The starting design was a 119-residue nanobody (VHH) directed at a DUF7793 domain-containing protein from a Gammaproteobacteria bacterium. Every structure described here, and every gain, loss or tie, is a computational estimate rather than a measurement.

Target sequence: MDRLETDKLTLLVVEGKYLHLTIHSDEEITLEDVPAVVEFLDQFTEPVPILIERRGRYSISAAVQIAMYKGTKRRLKAVAYLERDYLDSLLTRIARVSYFQHTKVKSFYTREDAVEWLKSAFNSAPIEPGPHDRNTE

Starting nanobody: QVQLQESGGGLVQSGGSLRLSCAASRNSSILDYMGWYRQAPGNQRELVASILKGGETYYVDSVKGRFTISRDIAENTVYLQMNSLNPEDTAVYYCKGILAGFLGNQDYWGKGTQVTVSS

Backbone model:
């Protein structure tokens, strides 16, 4: 599966190299949204790089963000945030210390720079579900 | 779900002082950013002052030296001490909080408190 689409978010496999998460809703992200994202990431046999793009004006509680992170963190090789402004990048720096102590995290203002970082800095196995699934064997 | 409640607004004479408070709801996470914004009639909402969880502060030039933002982490409350007020400070003042997180930042807004500075 290379695409997850809900009424609140889209998760795409891009070029077989990285995931692109777009949150495009103005509605609250709740615990009910967590299982679909976790299941999508669990299909990959190795940790994957991800680009996170925040388009909507959604709300999300700390508890839901923790649940989402705990459910996905084993599958995250690196996280690139596509930021709207300096405040976003500053807050990502704070989140890196608090959340992502074992995951590489970086902010970017252009998609091109984020994708370059994800692809060139993280030379990984294919991120599609494939024949080398050691978690099931 | 963080709820923010402002208090401390009111009517004050030019040159006077007010102290605004913004309390986050009980049992909510400690916010990574808290800030004060204001909106005068016919204008866009603008940043006034902000403070990060680690204590770093920021002020727009028009209030620097007159306003002081501070924070009580234990009470999850932010304050804005406003001194030497002038009529141009008249606005609705809004508290903003931000949680940084895995899926990006989440903004929370209070309902606002009116500050009116008479000449």
């Amino acid at each position: 599966m290379d695409r997850l689409e809900t009424d609140k978010l889209t998760l795409l496999v891009v070029e077989g190299k990285y995931l692109h998460l777009t949150i495009h809703s103005d509605e609250e992200i709740t615990l009910e949204d967590v299982p679909a994202v976790v299941e999508f990431l669990d299909q990959f046999t190795e940790p994957v790089p991800i680009l996170i793009e925040r388009r909507g004006r959604y709300s999300i509680s700390a508890a839901v963000q923790i649940a989402m992170y705990k459910g996905t963190k084993r599958r995250l090789k690196a996280v690139a945030y596509l930021e709207r402004d300096y405040l976003d990048s500053l807050l990502t720096r704070i989140a890196r210390v608090s959340y992502f102590q074992h995951t590489k995290v970086k902010s970017f203002y252009t998609r091109e720079d984020a994708v370059e970082w994800l692809k060139s800095a993280f030379n990984s196995a294919p991120i599609e579900p494939g024949p080398h699934d050691r978690n099931t064997e | 779900q963080v709820q923010l409640q402002e208090s401390g607004g009111g009517l004050v004479q030019s040159g006077g002082s007010l102290r605004l408070s913004c309390a986050a709801s009980r049992n909510s996470s400690i916010l990574d950013y808290m800030g004060w914004y204001r909106q005068a009639p016919g204008n866009q909402r603008e940043l006034v002052a902000s403070i990060l969880k680690g204590g770093e502060t920021y002020y727009v030039d028009s209030v620097k030296g007159r306003f002081t933002i501070s924070r009580d982490i234990a009470e999850n409350t932010v304050y804005l001490q406003m001194n030497s007020l002038n009529p141009e400070d008249t606005a609705v003042y809004y508290c903003k909080g931000i949680l940084a997180g895995f899926l990006g930042n989440q903004d929370y807004w209070g309902k606002g408190t009116q500050v009116t500075v008479s000449s």

Residues are numbered sequentially along each chain, not by an antibody scheme. The binder made most of its contacts through CDR3. Its Phe102 lay among the target's Met68, Tyr69, Leu76 and Phe100, and its Leu103 against Ile23, Ile60 and Met68, while their backbone formed hydrogen bonds to the target's Tyr58, Gln65 and Tyr81. Binder Asp32 and Tyr33 in CDR1, Leu52 in CDR2 and Ile98 in CDR3 rested along the target helix bearing Leu87, Leu90, Leu91 and Ile94.

All mutations were in the binder. Each candidate was built on and compared with the template, meaning the best design up to that point.

## Candidate 1

Ile98Thr and Leu103Val altered CDR3, where Ile98 had touched the target's Leu87 and Leu91, and Leu103 its Ile23, Ile60 and Met68. The binder was predicted to bind about as before, and the template stayed. Thr98 kept only Leu91, and Val103 kept Ile23 and the backbone hydrogen bonds. Binder Asn105 lost its bond to Asp88, but a new salt bridge from binder Glu56 to target Arg93 may have offset these losses.

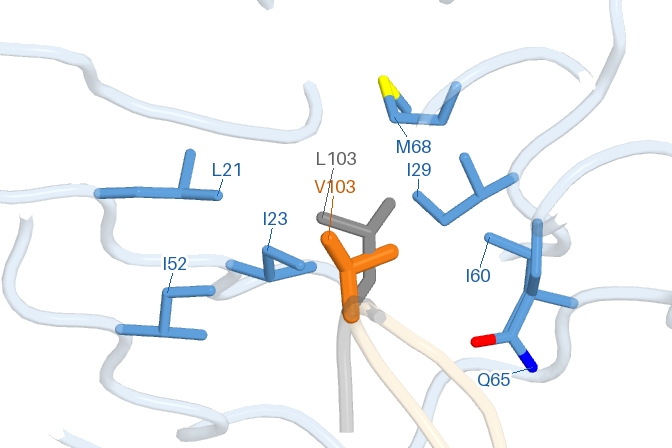
Leu103Val near target Ile23, Ile60 and Met68, with the old side chain gray, the new one orange and target residues blue. Only one of the repeated predictions is pictured each time, with dashes for its possible hydrogen bonds; the text goes by what most predictions agree on, which may be fewer bonds.

## Candidate 2

Leu52Val shortened a CDR2 residue resting on target Leu90, and Gly104Met added a side chain where CDR3 had only grazed Arg54, Tyr58, Gln65 and Tyr81. Predicted affinity went up, and this became the template. Val52 met Ile94, while Met104 lay along the target's Tyr58, Ser59 and Ile60 and made a backbone hydrogen bond to Gln65. Binder Gly101 and Asn105 also gained bonds to Arg54. Covering the target loop plausibly helped, though neither mutation was tested alone.

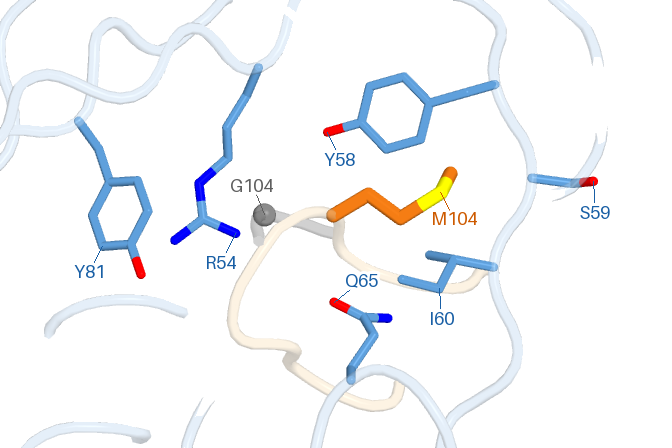
Gly104Met beside target Tyr58, Ser59, Ile60 and Gln65.

## Candidate 3

Tyr33Phe removed the hydroxyl from a ring touching target Leu87, and Met104Leu put a branched side chain against the Tyr58 to Ile60 loop. This variant performed worse than the template in the prediction and was dropped. Phe33 had no consistent contact, and Leu104 kept Tyr58 and Ile60 but no longer reached Ser59. Either loss could have been responsible.

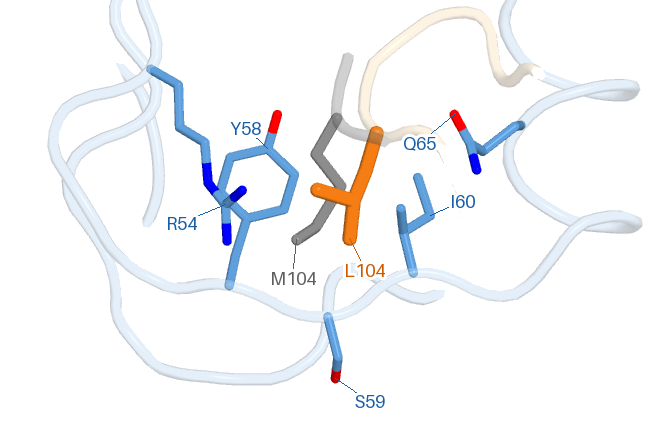
Met104Leu beside target Tyr58, Ser59 and Ile60.

## Candidate 4

Met104Gly removed the side chain lying along that loop, and Gln106Leu replaced a CDR3 amide hydrogen-bonded to the backbone of target Ile60. The computed outcome was an improvement, and both mutations were carried forward. Gly104 kept the backbone bond to Gln65, and Leu106 settled against Ser61 and Ala62. The binder's bonds to Arg54 disappeared, while its Ala100 and Gly101 engaged Arg96 and its Asp32 met Ala95. The leucine's nonpolar contact, or this rearrangement, may have outweighed the loss of methionine.

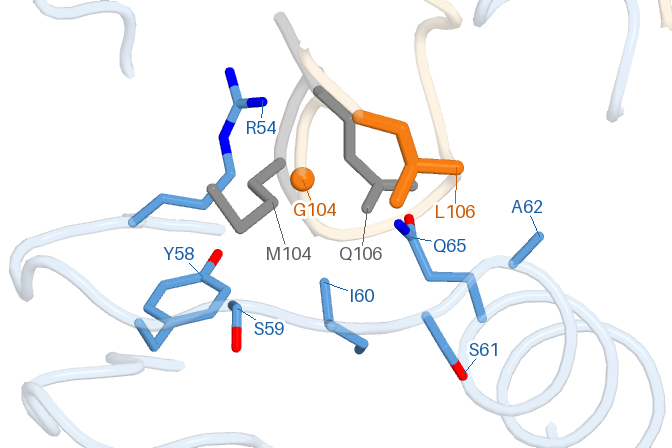
Met104Gly and Gln106Leu near target Tyr58, Ile60, Ser61 and Ala62.

## Candidate 5

Lys53Phe changed a CDR2 residue that only brushed target Ile94, and Gly101Leu changed a CDR3 glycine whose backbone bonded to Arg96. Against the template, the pair was predicted to lose heavily and was discarded. No reliable binding position emerged. A side chain at 101 may have crowded or restricted the loop, but losing the lysine could also have been the cause.

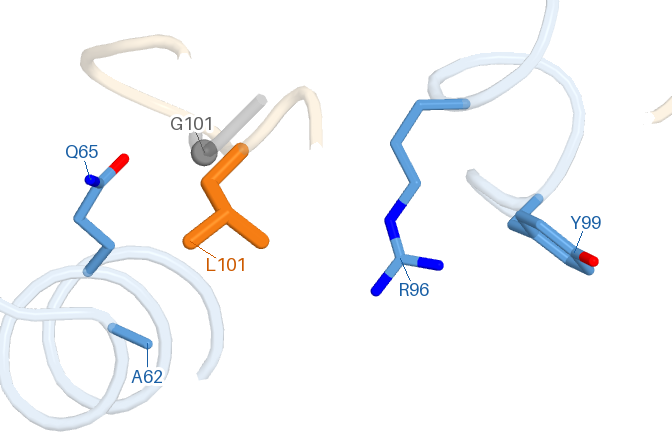
Gly101Leu near target Gln65, Arg96 and Tyr99.

## Candidate 6

Tyr33Met replaced the ring on target Leu87, and Leu106His replaced the leucine against Ser61 and Ala62. The modelled variant bound much worse and was not kept. Its placement on the target was uncertain. A flexible methionine may have been a poor substitute for a flat ring, or the more polar histidine a poor neighbour for Ala62.

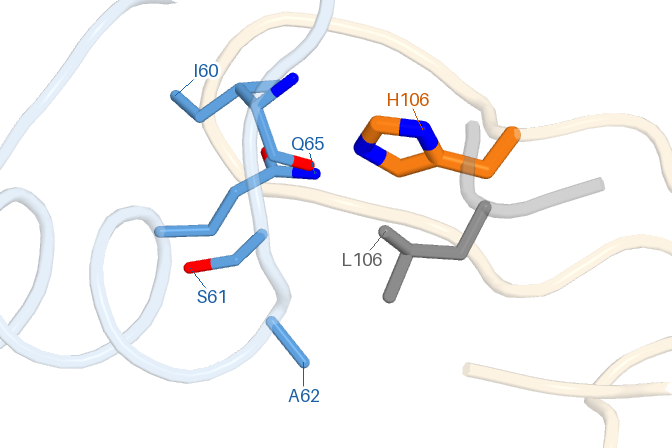
Leu106His near target Ser61 and Ala62.

## Candidate 7

Lys53Leu, on its own, replaced the lysine that lightly touched target Ile94. The binder was now expected to bind far less readily, so the template stood. Leu53 found no lasting partner. The contacts with target Ala95 and the Arg96 bond from Gly101 were lost, while others formed with Arg93, Tyr99 and Leu91. These shifts did not explain so large a drop, and the lysine seemed to matter beyond its direct contact.

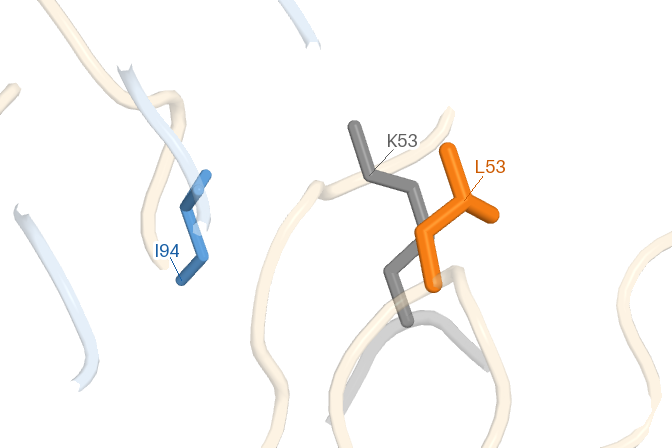
Lys53Leu near target Ile94.

## Candidate 8

Asp32Phe and Asn105Trp put aromatic rings where Asp32 had touched target Ala95 and Asn105 had hydrogen-bonded to Asp88 and Arg96. Predicted affinity fell sharply, and the pair was rejected. The complex could not be modelled with confidence. Tryptophan could not reproduce the amide's pairing with both charged residues, and either ring may have been too bulky.

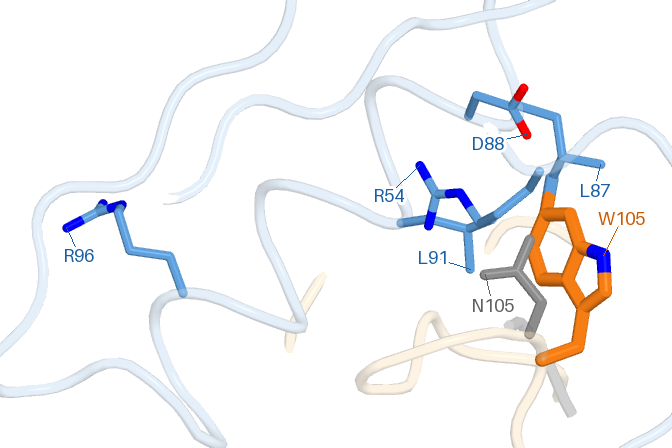
Asn105Trp near target Asp88, Leu91 and Arg96.

## Candidate 9

Ile98Val trimmed a residue now only skimming target Leu87 and Leu91, and Gly101Glu replaced the glycine bonded to Arg96. The variant performed far below the template in the prediction and was set aside. It had no dependable pose. As in candidate 5, the loop may have needed glycine's small size or flexibility, though again a second mutation was present.

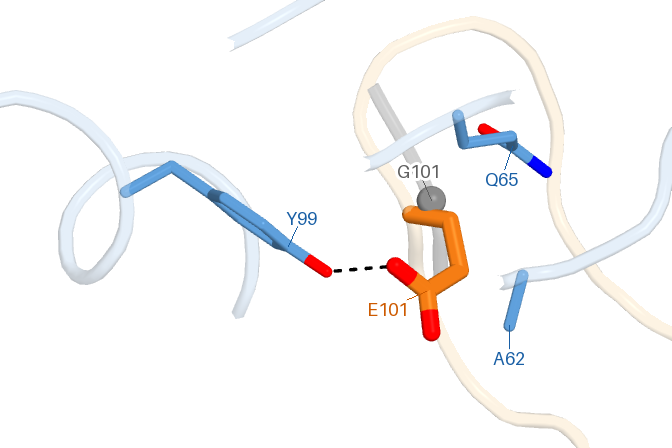
Gly101Glu near target Ala62, Gln65 and Tyr99.

## Candidate 10

Lys53Val replaced the lysine near target Ile94, and Leu103Glu replaced the leucine among Ile23, Ile52, Ile60 and Met68. The computed outcome was a steep decline, leaving the template in place. No convincing complex formed. Burying a carboxylate among nonpolar side chains would be costly, but replacing Lys53 had already proved damaging by itself.

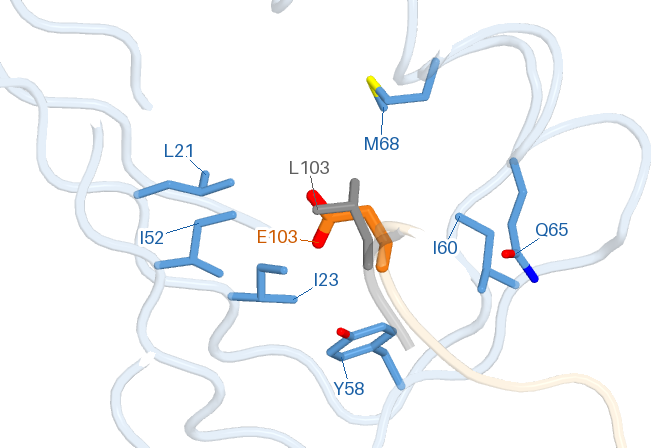
Leu103Glu among target Ile23, Ile52, Ile60 and Met68.

## Candidate 11

Ile98Lys added a charge at the edge of target Leu87 and Leu91, and Phe102Val shrank the residue surrounded by Ile52, Met68, Tyr69, Leu76 and Phe100. The pair was predicted to lose by a wide margin and was dropped. The binder's position was unresolved. Valine probably left much of the pocket empty, and lysine would have suited the leucines poorly.

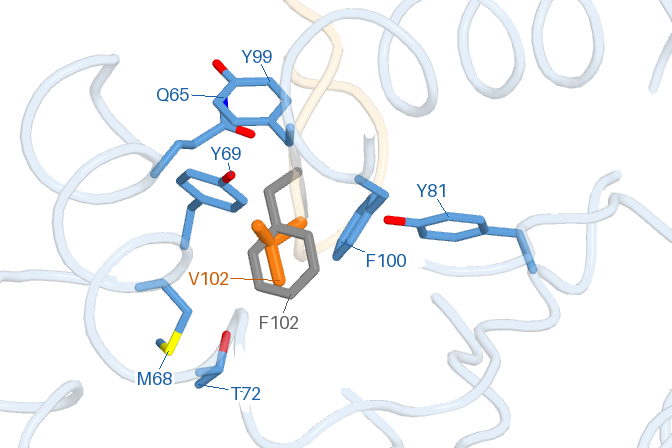
Phe102Val among target Met68, Tyr69, Tyr81 and Phe100.

## Candidate 12

Asp32Ile alone changed the CDR1 aspartate touching target Ala95. The variant was modelled as binding much worse and was not adopted. No trustworthy pose was found. The old contact did not explain this, since isoleucine should suit a nonpolar neighbour. The aspartate may instead have supported the shape of CDR1.

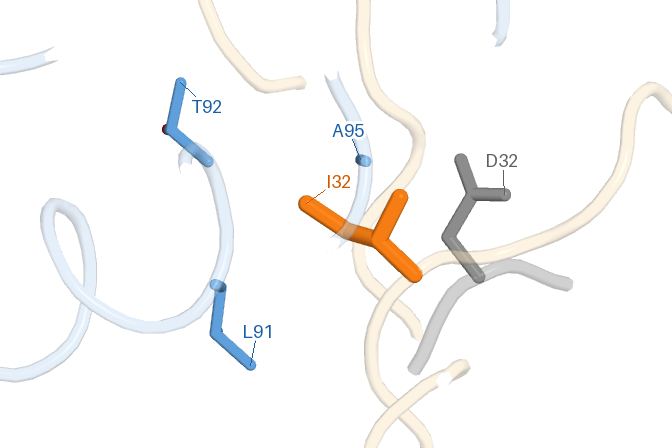
Asp32Ile near target Leu91, Thr92 and Ala95.

## Candidate 13

Tyr33His altered the ring on target Leu87, and Ile98Leu moved the branch point of the side chain skimming Leu87 and Leu91. The binder was predicted to bind far less readily, and the template was retained. The model gave no clear placement. Both mutations faced the same leucine patch, so a change in either polarity or shape may have disturbed the fit.

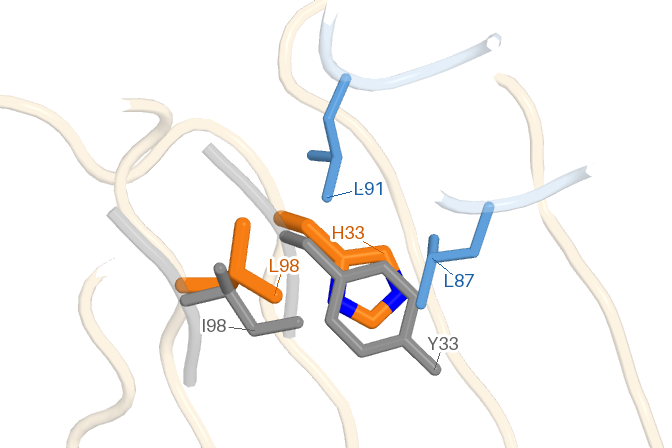
Tyr33His and Ile98Leu beside target Leu87 and Leu91.

## Candidate 14

Tyr33Phe again removed the hydroxyl near target Leu87, while Asn105Gln lengthened the amide bonded to Asp88 and Arg96. Computed affinity dropped steeply, and neither mutation was kept. The binder could not be placed reliably. An extra methylene may have misaligned the hydrogen bonds, although Tyr33Phe had also accompanied the decline in candidate 3.

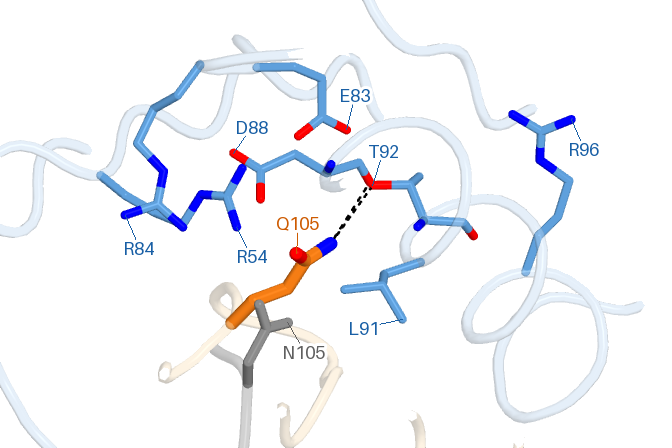
Asn105Gln near target Asp88, Leu91 and Arg96.

## Candidate 15

Phe102Gly removed the ring from the pocket around target Met68, Tyr69 and Phe100, and Leu106Ile reshaped the contact with Ser61 and Ala62. The variant's predicted performance was far below the template's, and it was discarded. No credible pose remained. Emptying the pocket was the likelier cause, though it was not isolated.

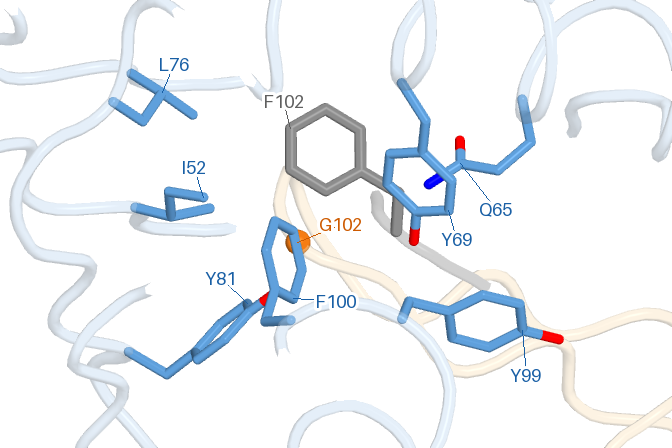
Phe102Gly among target Ile52, Tyr69, Leu76 and Phe100.

## Candidate 16

Phe102Glu alone replaced the ring enclosed by target Ile52, Met68, Tyr69, Leu76 and Phe100. The predicted outcome was a large decline, so the template stayed. The complex was too uncertain to yield new contacts. Glutamate presumably gave up the ring's close fit and brought a charge into nonpolar surroundings.

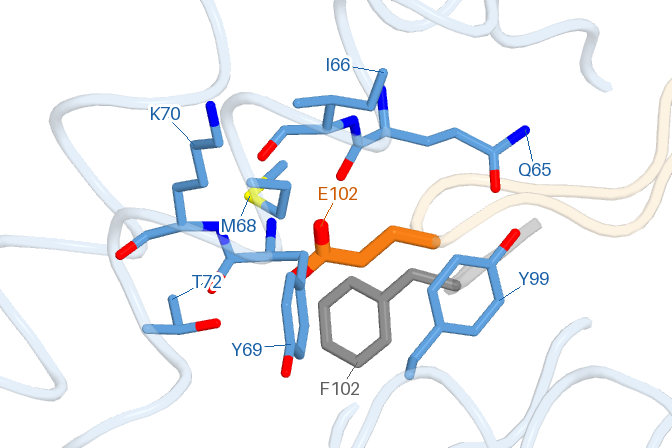
Phe102Glu, laid onto the earlier design's pose, near target Gln65, Met68, Tyr69 and Tyr99.

## Candidate 17

Gly104Gln alone added a side chain where the binder had only a backbone bond to target Gln65. It was predicted to win against the template and took its place. Gln104 kept that bond, lay against Tyr58 and Ile60, and hydrogen-bonded to the Tyr58 backbone. Binder Gly101 switched from Arg96 back to Arg54, and Phe102 gained Tyr99. Glutamine probably suited the site because it could both cover the loop and pair with its backbone, which methionine and leucine side chains could not.

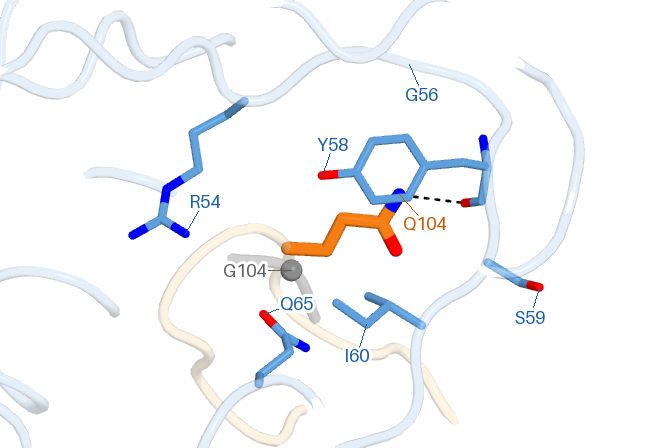
Gly104Gln beside target Tyr58, Ile60 and Gln65.

## Candidate 18

Phe102Leu changed the ring in the target pocket, which now included Tyr99, and Asn105Val changed the amide that bonded to Asp88 and touched Leu91. The modelled variant bound much worse and was rejected. It had no well-defined pose. Leucine may have underfilled the pocket, and valine's side chain could not hydrogen-bond to Asp88.

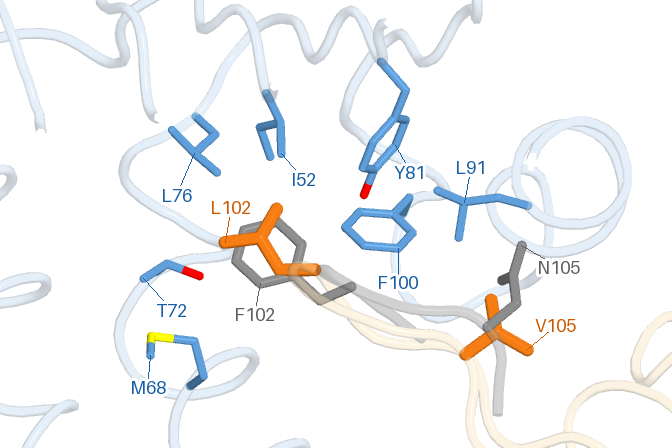
Phe102Leu and Asn105Val near target Met68, Leu76, Leu91 and Phe100.

## The final design and the target's preferences

The best design overall was candidate 17, which differed from the start by Leu52Val, Gly104Gln and Gln106Leu. It was predicted to bind far better than the starting nanobody, with moderate confidence in its interface.

Final nanobody: QVQLQESGGGLVQSGGSLRLSCAASRNSSILDYMGWYRQAPGNQRELVASIVKGGETYYVDSVKGRFTISRDIAENTVYLQMNSLNPEDTAVYYCKGILAGFLQNLDYWGKGTQVTVSS

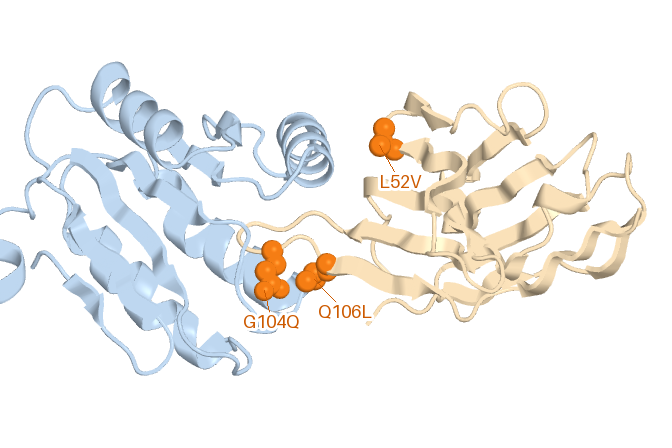
The whole final complex, with the target pale blue, the binder pale orange and side chains that differ from the start as orange spheres.

The predictions favored an interface carried by CDR3, with phenylalanine at binder position 102 filling the pocket of target Ile52, Met68, Tyr69, Leu76, Tyr99 and Phe100. They favored a nonpolar neighbour at 103, where valine had been tolerated in one pairing, and a loop backbone bonded to target Arg54, Gln65 and Tyr81. Glutamine at 104, against target Tyr58 and Ile60, was the only gain traced to a single mutation. Leucine at 106 near target Ala62 and valine at 52 against Leu90 and Ile94 each arrived in a favorable pair.

The predictions also favored keeping binder Asp32 and Lys53 despite their modest contacts. On weaker evidence from paired mutations, they favored Tyr33 at target Leu87, glycine at 101, and asparagine at 105 for its bond to target Asp88. They argued against smaller side chains at 102, acidic ones at 102 or 103, and hydrophobic replacements at 32 or 53, even beside nonpolar parts of the target.